# Designing a nanobody against a Serratia helix-turn-helix protein

A largely helical site that mixes oily and charged side chains poses a double problem: a binder must cover the hydrophobic surface without stranding charges away from water or a partner. The target here was a helix-turn-helix domain-containing protein from Serratia, and the binder was a nanobody. All structures and binding outcomes described below were computed rather than measured.

Target sequence: MNTFRCCINQLAKERGITIKQIAQRIGVSRSTAVRMMNSDALSQSGRQMFAIAVGVTLKDINEICRMIDEMEGDFKKGDNHGH

Starting nanobody: QVQLVESGGGLVQAGDSLRLSCAASGRTDSDYTSGWFRQALGKEREFVAVILSSGSITYYTDSVKGRFTISRDNAKNTVYLQMNSLKPEDTAVYYCARRLTDGDDDDRKNPPSIYWGQGTQVTVSS

The two are predicted to dock like this:
Amino acid sequence: MNTFRCCINQLAKERGITIKQIAQRIGVSRSTAVRMMNSDALSQSGRQMFAIAVGVTLKDINEICRMIDEMEGDFKKGDNHGH
Amino acid sequence: QVQLVESGGGLVQAGDSLRLSCAASGRTDSDYTSGWFRQALGKEREFVAVILSSGSITYYTDSVKGRFTISRDNAKNTVYLQMNSLKPEDTAVYYCARRLTDGDDDDRKNPPSIYWGQGTQVTVSS
């Protein structure tokens, strides 16, 4: 699961921002924006461009993703050692 | 030093509402991201909802969108989960959690820590 992509999509939907508008704000084609958003290799500067396009900071998106990803790992680690 | 206490769980019928609360005690001046997570019997833990310290950004797992609302009351140092239109598949132990968001490059900051509540059981019968 790409938590970043899911978060961008939800924030855009809540704010009435289409993928076309995101592409316009980033300065790429719609198809390029979709490929970038789905990429596991998107750079921090690329992630920053998407954050700005939906009206949030990269720090905010990273904090959401970190919360979800680290909490999932913490439970699995606890299950392995929680006996 | 932060202690998290969940309340508001219980046994309800499908279609009912519940409001979970997560009150924190101890030092409460730090910025933190708050979340609700749940674990049903025999299943992996899943995130339910996250709210940033500002309260302006929320994020939900797909299965609860439109039914659950996370919110916070900074004056009471409390985070809420309003659960409407409950379904039997929402049955789980619900945990609140906090992650300190002040873990920037300040050399005087402690490493980020995650704090968990003890969990509160929510059971939804048909």

Residues are numbered sequentially along each chain, without an antibody numbering scheme. Every swap was made in the binder, and each design was built on and compared with the baseline, the best design up to that point.

## CDR2 and CDR3 against the target helices

The first design combined S56G and Y59E in CDR2 with R99L in CDR3. Binder S56 had no steady contact, Y59 lay against target C6, C7, Q10, I64 and I68, and R99 rested on target R66 and M67 while forming a salt bridge with E70. The modeling suggested much looser binding. No reliable pose emerged, and the loss could not be assigned to any single swap.

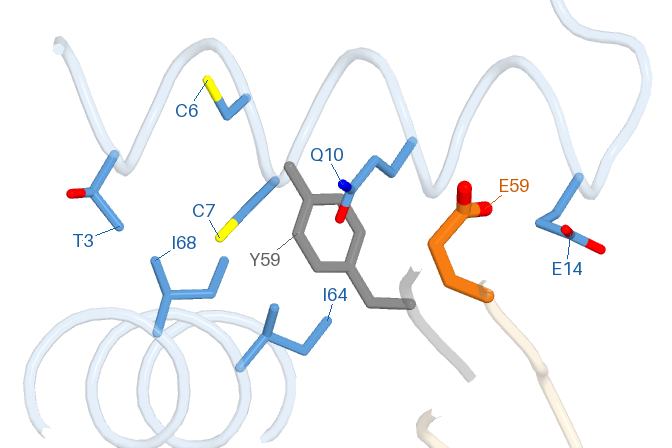
Y59E near target C6, C7, Q10, I64 and I68, with the old side chain in gray, the new one in orange and target residues in blue. Dashes in these pictures mark polar contacts in a single prediction; the text follows the consensus of the predictions, so the two can differ.

The next design paired S34D, where the CDR1 serine grazed target M67, with Y59W at the tyrosine that spanned target C7 and I64. Together they pushed predicted binding down. The tryptophan kept the tyrosine's partners, and salt bridges appeared from binder D31 and D105 to target K59 and R66, respectively, but framework W116 left target F75. The larger ring may have fitted poorly.

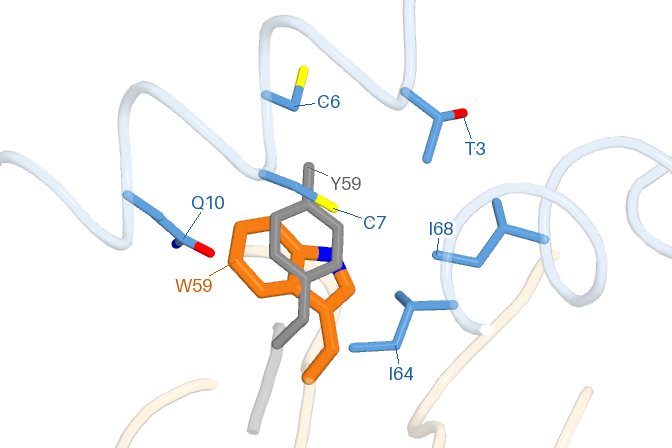
Y59W beside target C6, C7, Q10, I64 and I68.

T58W replaced a CDR2 threonine whose backbone hydrogen-bonded to target Q10. It was predicted to reduce affinity. The hydrogen bond disappeared and the tryptophan only brushed target Q10 and E14, suggesting that its bulk disturbed the backbone for little return.

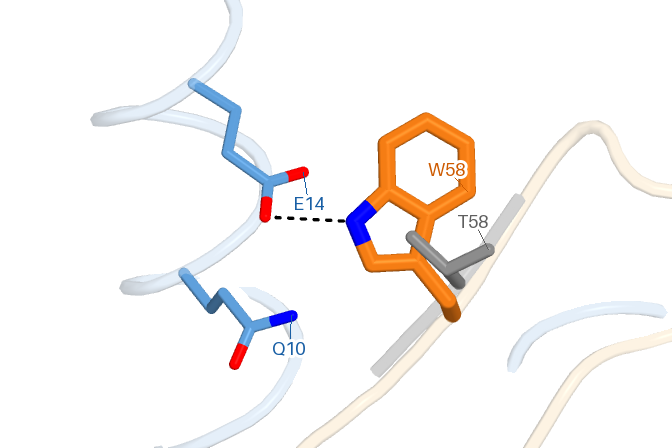
T58W with target Q10 and E14.

R99H altered only the arginine that paired with target E70. With histidine in place, computed affinity fell. The pose was uncertain, but a shorter, mostly neutral side chain would be a poor substitute in that salt bridge.

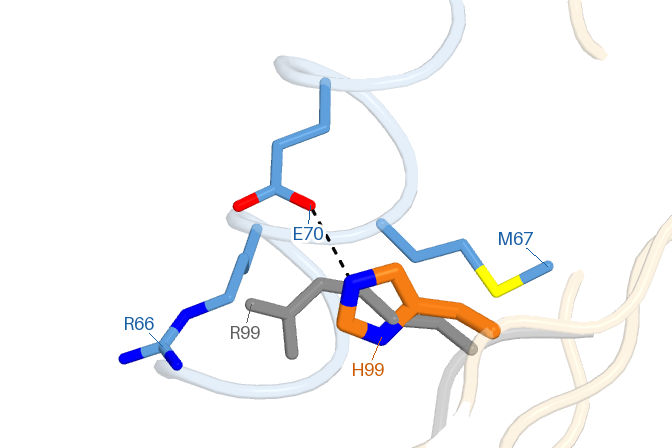
R99H near target R66, M67 and E70.

D29F in CDR1 and D106N in CDR3 replaced aspartates with no steady hold on the target. The pair was judged likely to be neutral for binding and was not kept. Neither new residue engaged the target, which probably explained the indifference.

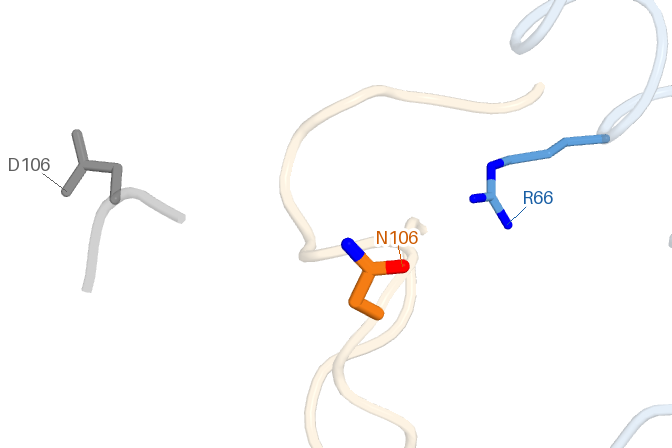
D106N near target R66, with the old binder laid onto the new pose.

R99G removed the side chain that lay along target R66 and M67 and reached E70. The model indicated far looser binding. Again no pose was dependable. Glycine could offer neither charge nor packing, and both plausibly mattered despite the like charge of target R66 nearby.

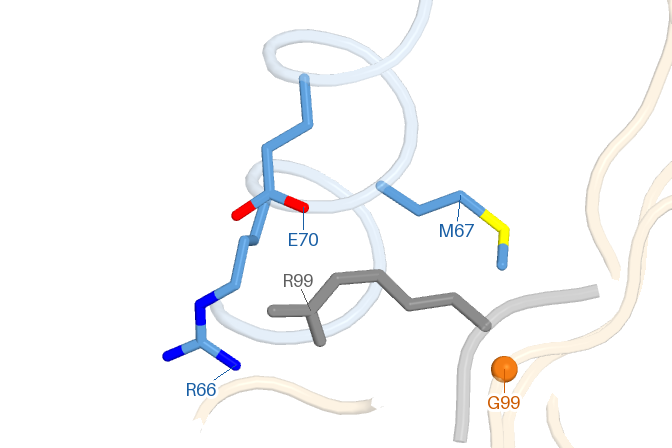
R99G near target R66, M67 and E70.

## The loops around target M67

S34D was then made alone, at the serine that skimmed target M67. It moved predicted binding upward and became the baseline. The aspartate still hardly touched M67, but binder V50 gained target I64 and D105 bridged to target R66, while framework R45 left target F75. The benefit therefore seemed indirect, perhaps through loop positioning. This result also implicated Y59W in the earlier paired loss.

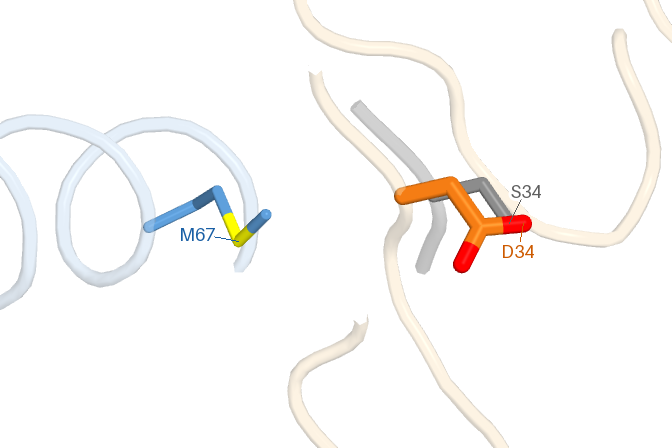
S34D beside target M67.

The following design combined D34M, I57V and P112G. Binder D34 and CDR3 residue P112 lightly touched target M67 and E70, respectively, while CDR2 residue I57 covered target L11, V56, D60 and I64. Affinity was predicted to drop sharply. The pose shifted, V57 retained only target L11, and the bridge from binder D105 to target R66 broke. Any of the swaps could have contributed.

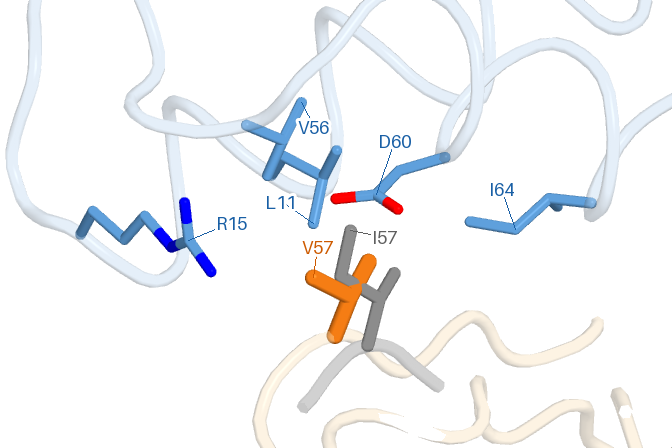
I57V among target L11, R15, V56, D60 and I64.

G103D added a charge at a CDR3 glycine with no lasting target contact. Computed affinity held, and the baseline stood. The aspartate also found no partner, presumably remaining in solvent.

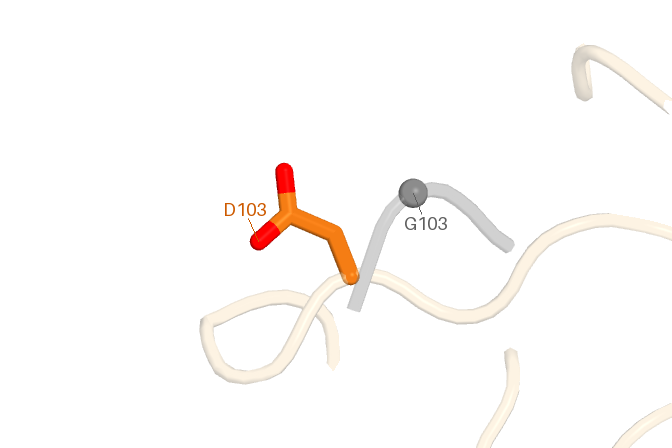
G103D, with no target residue close enough to be drawn.

G35V and Y115R changed a CDR1 glycine at the edge of target M67 and a CDR3 tyrosine that made no steady contact. The pair was predicted to be strongly detrimental. V35 reached target M67 and M71, but binder F37 and V50 lost M67, and V50 also lost target I68. The valine may have crowded out its neighbors, although Y115R was not tested separately.

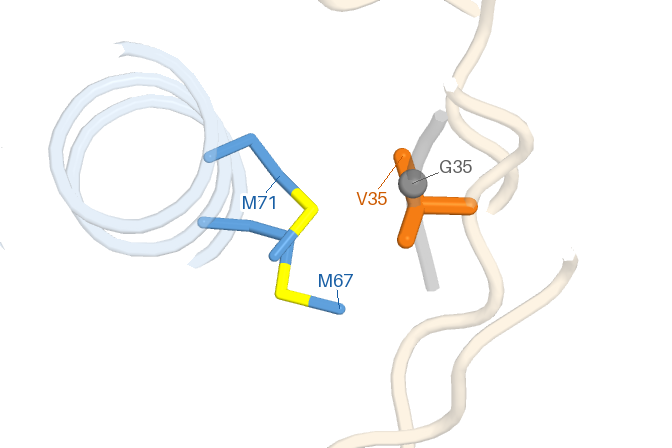
G35V against target M67 and M71.

## CDR2 and the surface around target I64

Y59V shortened the side chain that covered target C6, C7, Q10, I64 and I68. The modeled complex suggested tighter binding, and the swap was carried forward. Valine kept only target C7 and I64, while binder R45 regained target F75. Hydrophobic contact with C7 and I64 apparently sufficed here, though the contacts did not fully explain the gain.

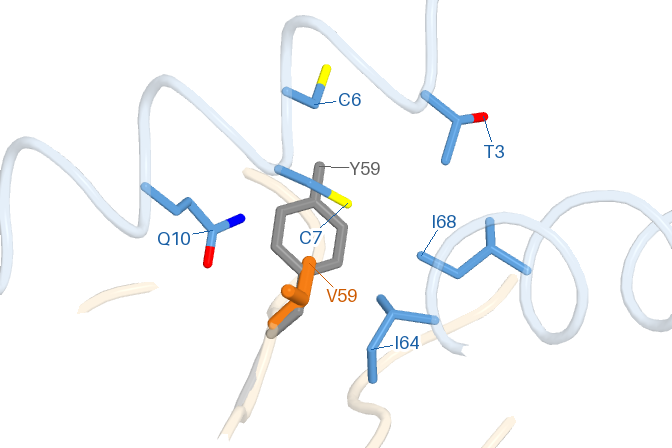
Y59V near target C6, C7, Q10, I64 and I68.

V50F enlarged a CDR2 valine seated on target I64, M67 and I68. It drove predicted binding far down. Phenylalanine touched the same residues, but the pose moved. Despite new hydrogen bonds to target E63, binder F47, I57 and K65 lost target E72, I64 and Q10, respectively. The ring was probably too large for this space.

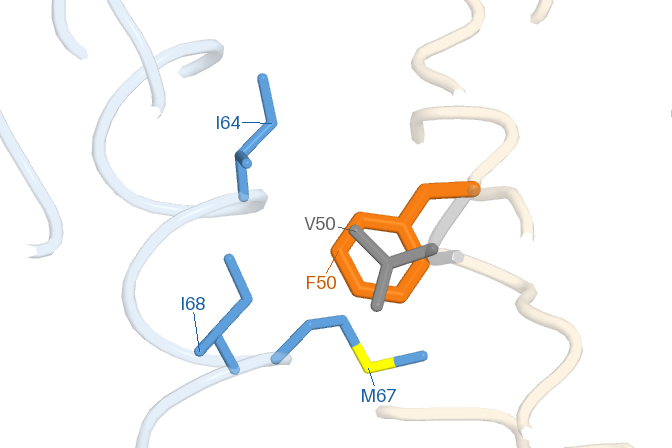
V50F against target I64, M67 and I68.

I51W and L52Y enlarged adjacent CDR2 residues, the first without steady contact and the second resting on target D60 and I64. They were predicted to reduce affinity. W51 grazed target I64 and Y52 added target E63, so broader contact evidently did not guarantee a better fit.

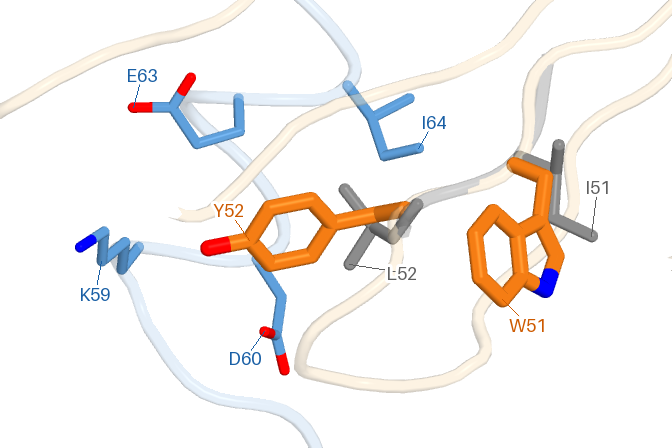
L52Y and I51W near target K59, D60, E63 and I64.

Another design combined L52T, V59Y and G103D. Binder L52 lay on target D60 and I64, V59 lay on target C7 and I64, and G103 was unengaged. Computed affinity rose, and all three swaps entered the baseline. T52 kept the leucine's partners, Y59 recovered its broad footprint, and D103 brushed target R66. Binder T33 and S53 hydrogen-bonded to target E63 and D31 bridged to target K59, although I57 left target I64. A small polar residue at 52 may have suited this acidic edge, but its effect was not isolated.

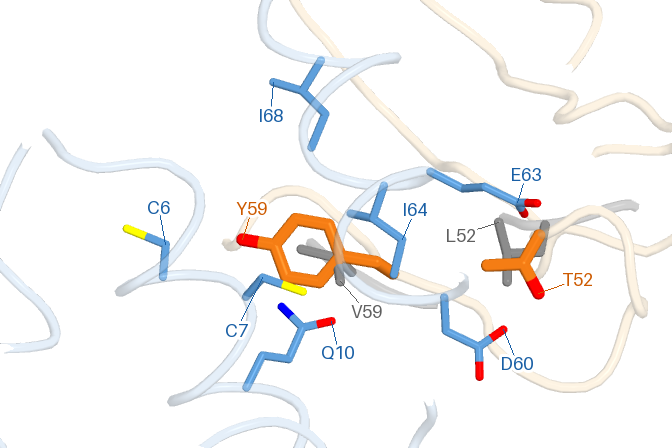
V59Y and L52T with target C6, C7, Q10, D60, E63, I64 and I68.

I57V returned alongside K109D. Binder I57 now touched target V56 and D60, while K109 in CDR3 had no steady partner. The pair was predicted to be beneficial and was kept. V57 added target L11, and binder D105 formed its salt bridge with target R66, though D109 stayed unengaged. Neither swap could be credited alone, but valine at 57 was clearly compatible with this setting.

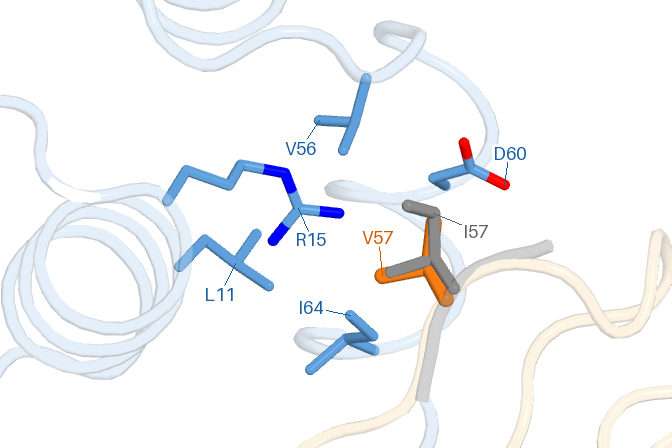
I57V beside target L11, R15, V56, D60 and I64.

Y59R replaced the restored tyrosine lying across target C6, C7, Q10, I64 and I68. The model suggested much looser binding. Arginine kept target C7 and I64 and hydrogen-bonded to Q10, but binder K65 lost its salt bridge to target E14. Since valine had managed with similarly reduced packing, the likelier problem was a long, charged side chain on a mostly nonpolar patch.

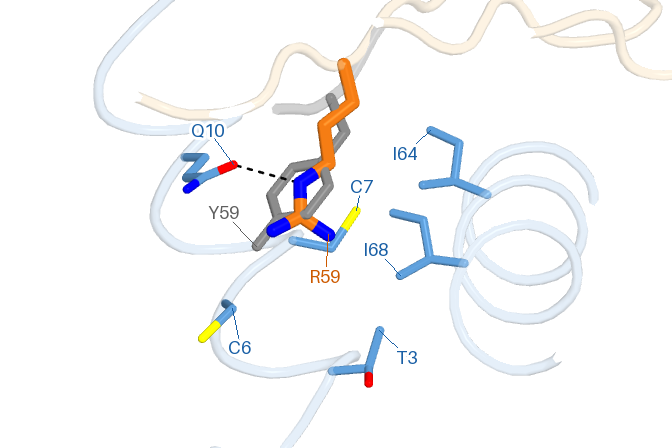
Y59R near target C6, C7, Q10, I64 and I68.

D34S, S54I and R99H were made together. Binder D34 and CDR2 residue S54 skimmed target M67 and D60, respectively, while R99 lay on target R66, M67 and M71 and paired with E70. Predicted binding dropped steeply. S34 and I54 remained marginal contacts. H99 lost target M71 and offered E70 only a hydrogen bond, and the bridge from binder D105 to target R66 vanished. The loss agreed with the earlier single swaps at 34 and 99.

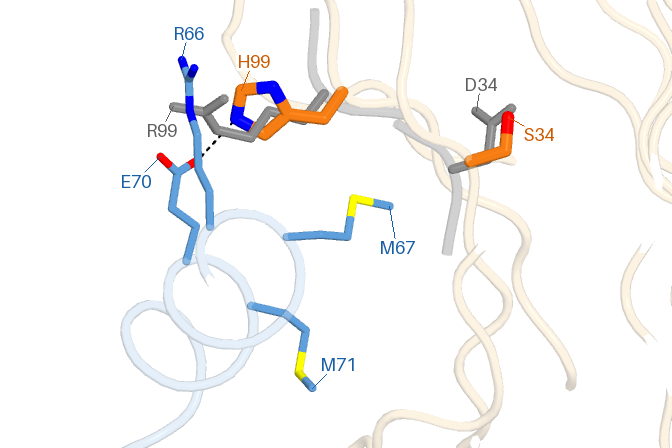
R99H and D34S near target R66, M67, E70 and M71.

## What this target asks of a binder

The best design carried S34D, L52T, I57V, G103D and K109D, with tyrosine restored at 59. It was predicted to bind far better than the start, with a confidently modeled interface.

Final nanobody: QVQLVESGGGLVQAGDSLRLSCAASGRTDSDYTDGWFRQALGKEREFVAVITSSGSVTYYTDSVKGRFTISRDNAKNTVYLQMNSLKPEDTAVYYCARRLTDDDDDDRDNPPSIYWGQGTQVTVSS

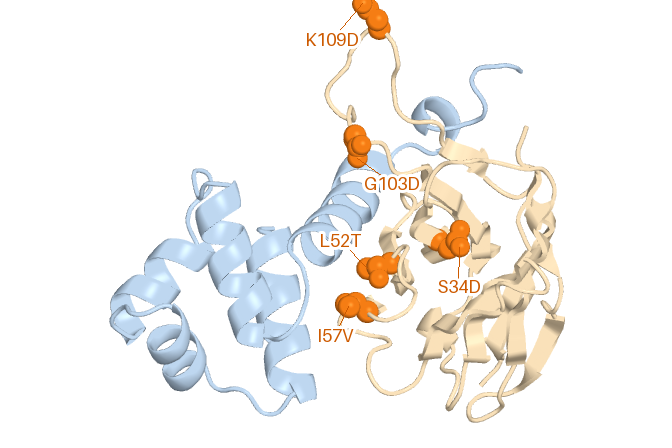
The whole final complex, with the target in pale blue, the binder in pale orange and side chains that differ from the start as orange spheres.

The predictions favored a close hydrophobic fit over target I64, M67, I68, M71 and F75, supplied by binder V50 and I114 and framework F37, F47 and W116. Position 59 suited an uncharged side chain, tyrosine or valine, against target C7 and I64.

Around this core, they favored arginine at binder position 99 for target E70, and aspartate at 34, apparently for indirect reasons. The best model also placed small hydroxyl-bearing residues at 33, 52 and 53 against target D60 and E63, and valine at 57 against target L11 and V56. Binder D31, K65 and D105 paired with target K59, E14 and R66, respectively.

The predictions disfavored replacing binder R99, putting arginine or tryptophan at 59, and adding large rings at 50 or 58. On the weaker evidence of combined swaps, they also argued against glutamate at 59 and extra bulk at 35, 51 and 52.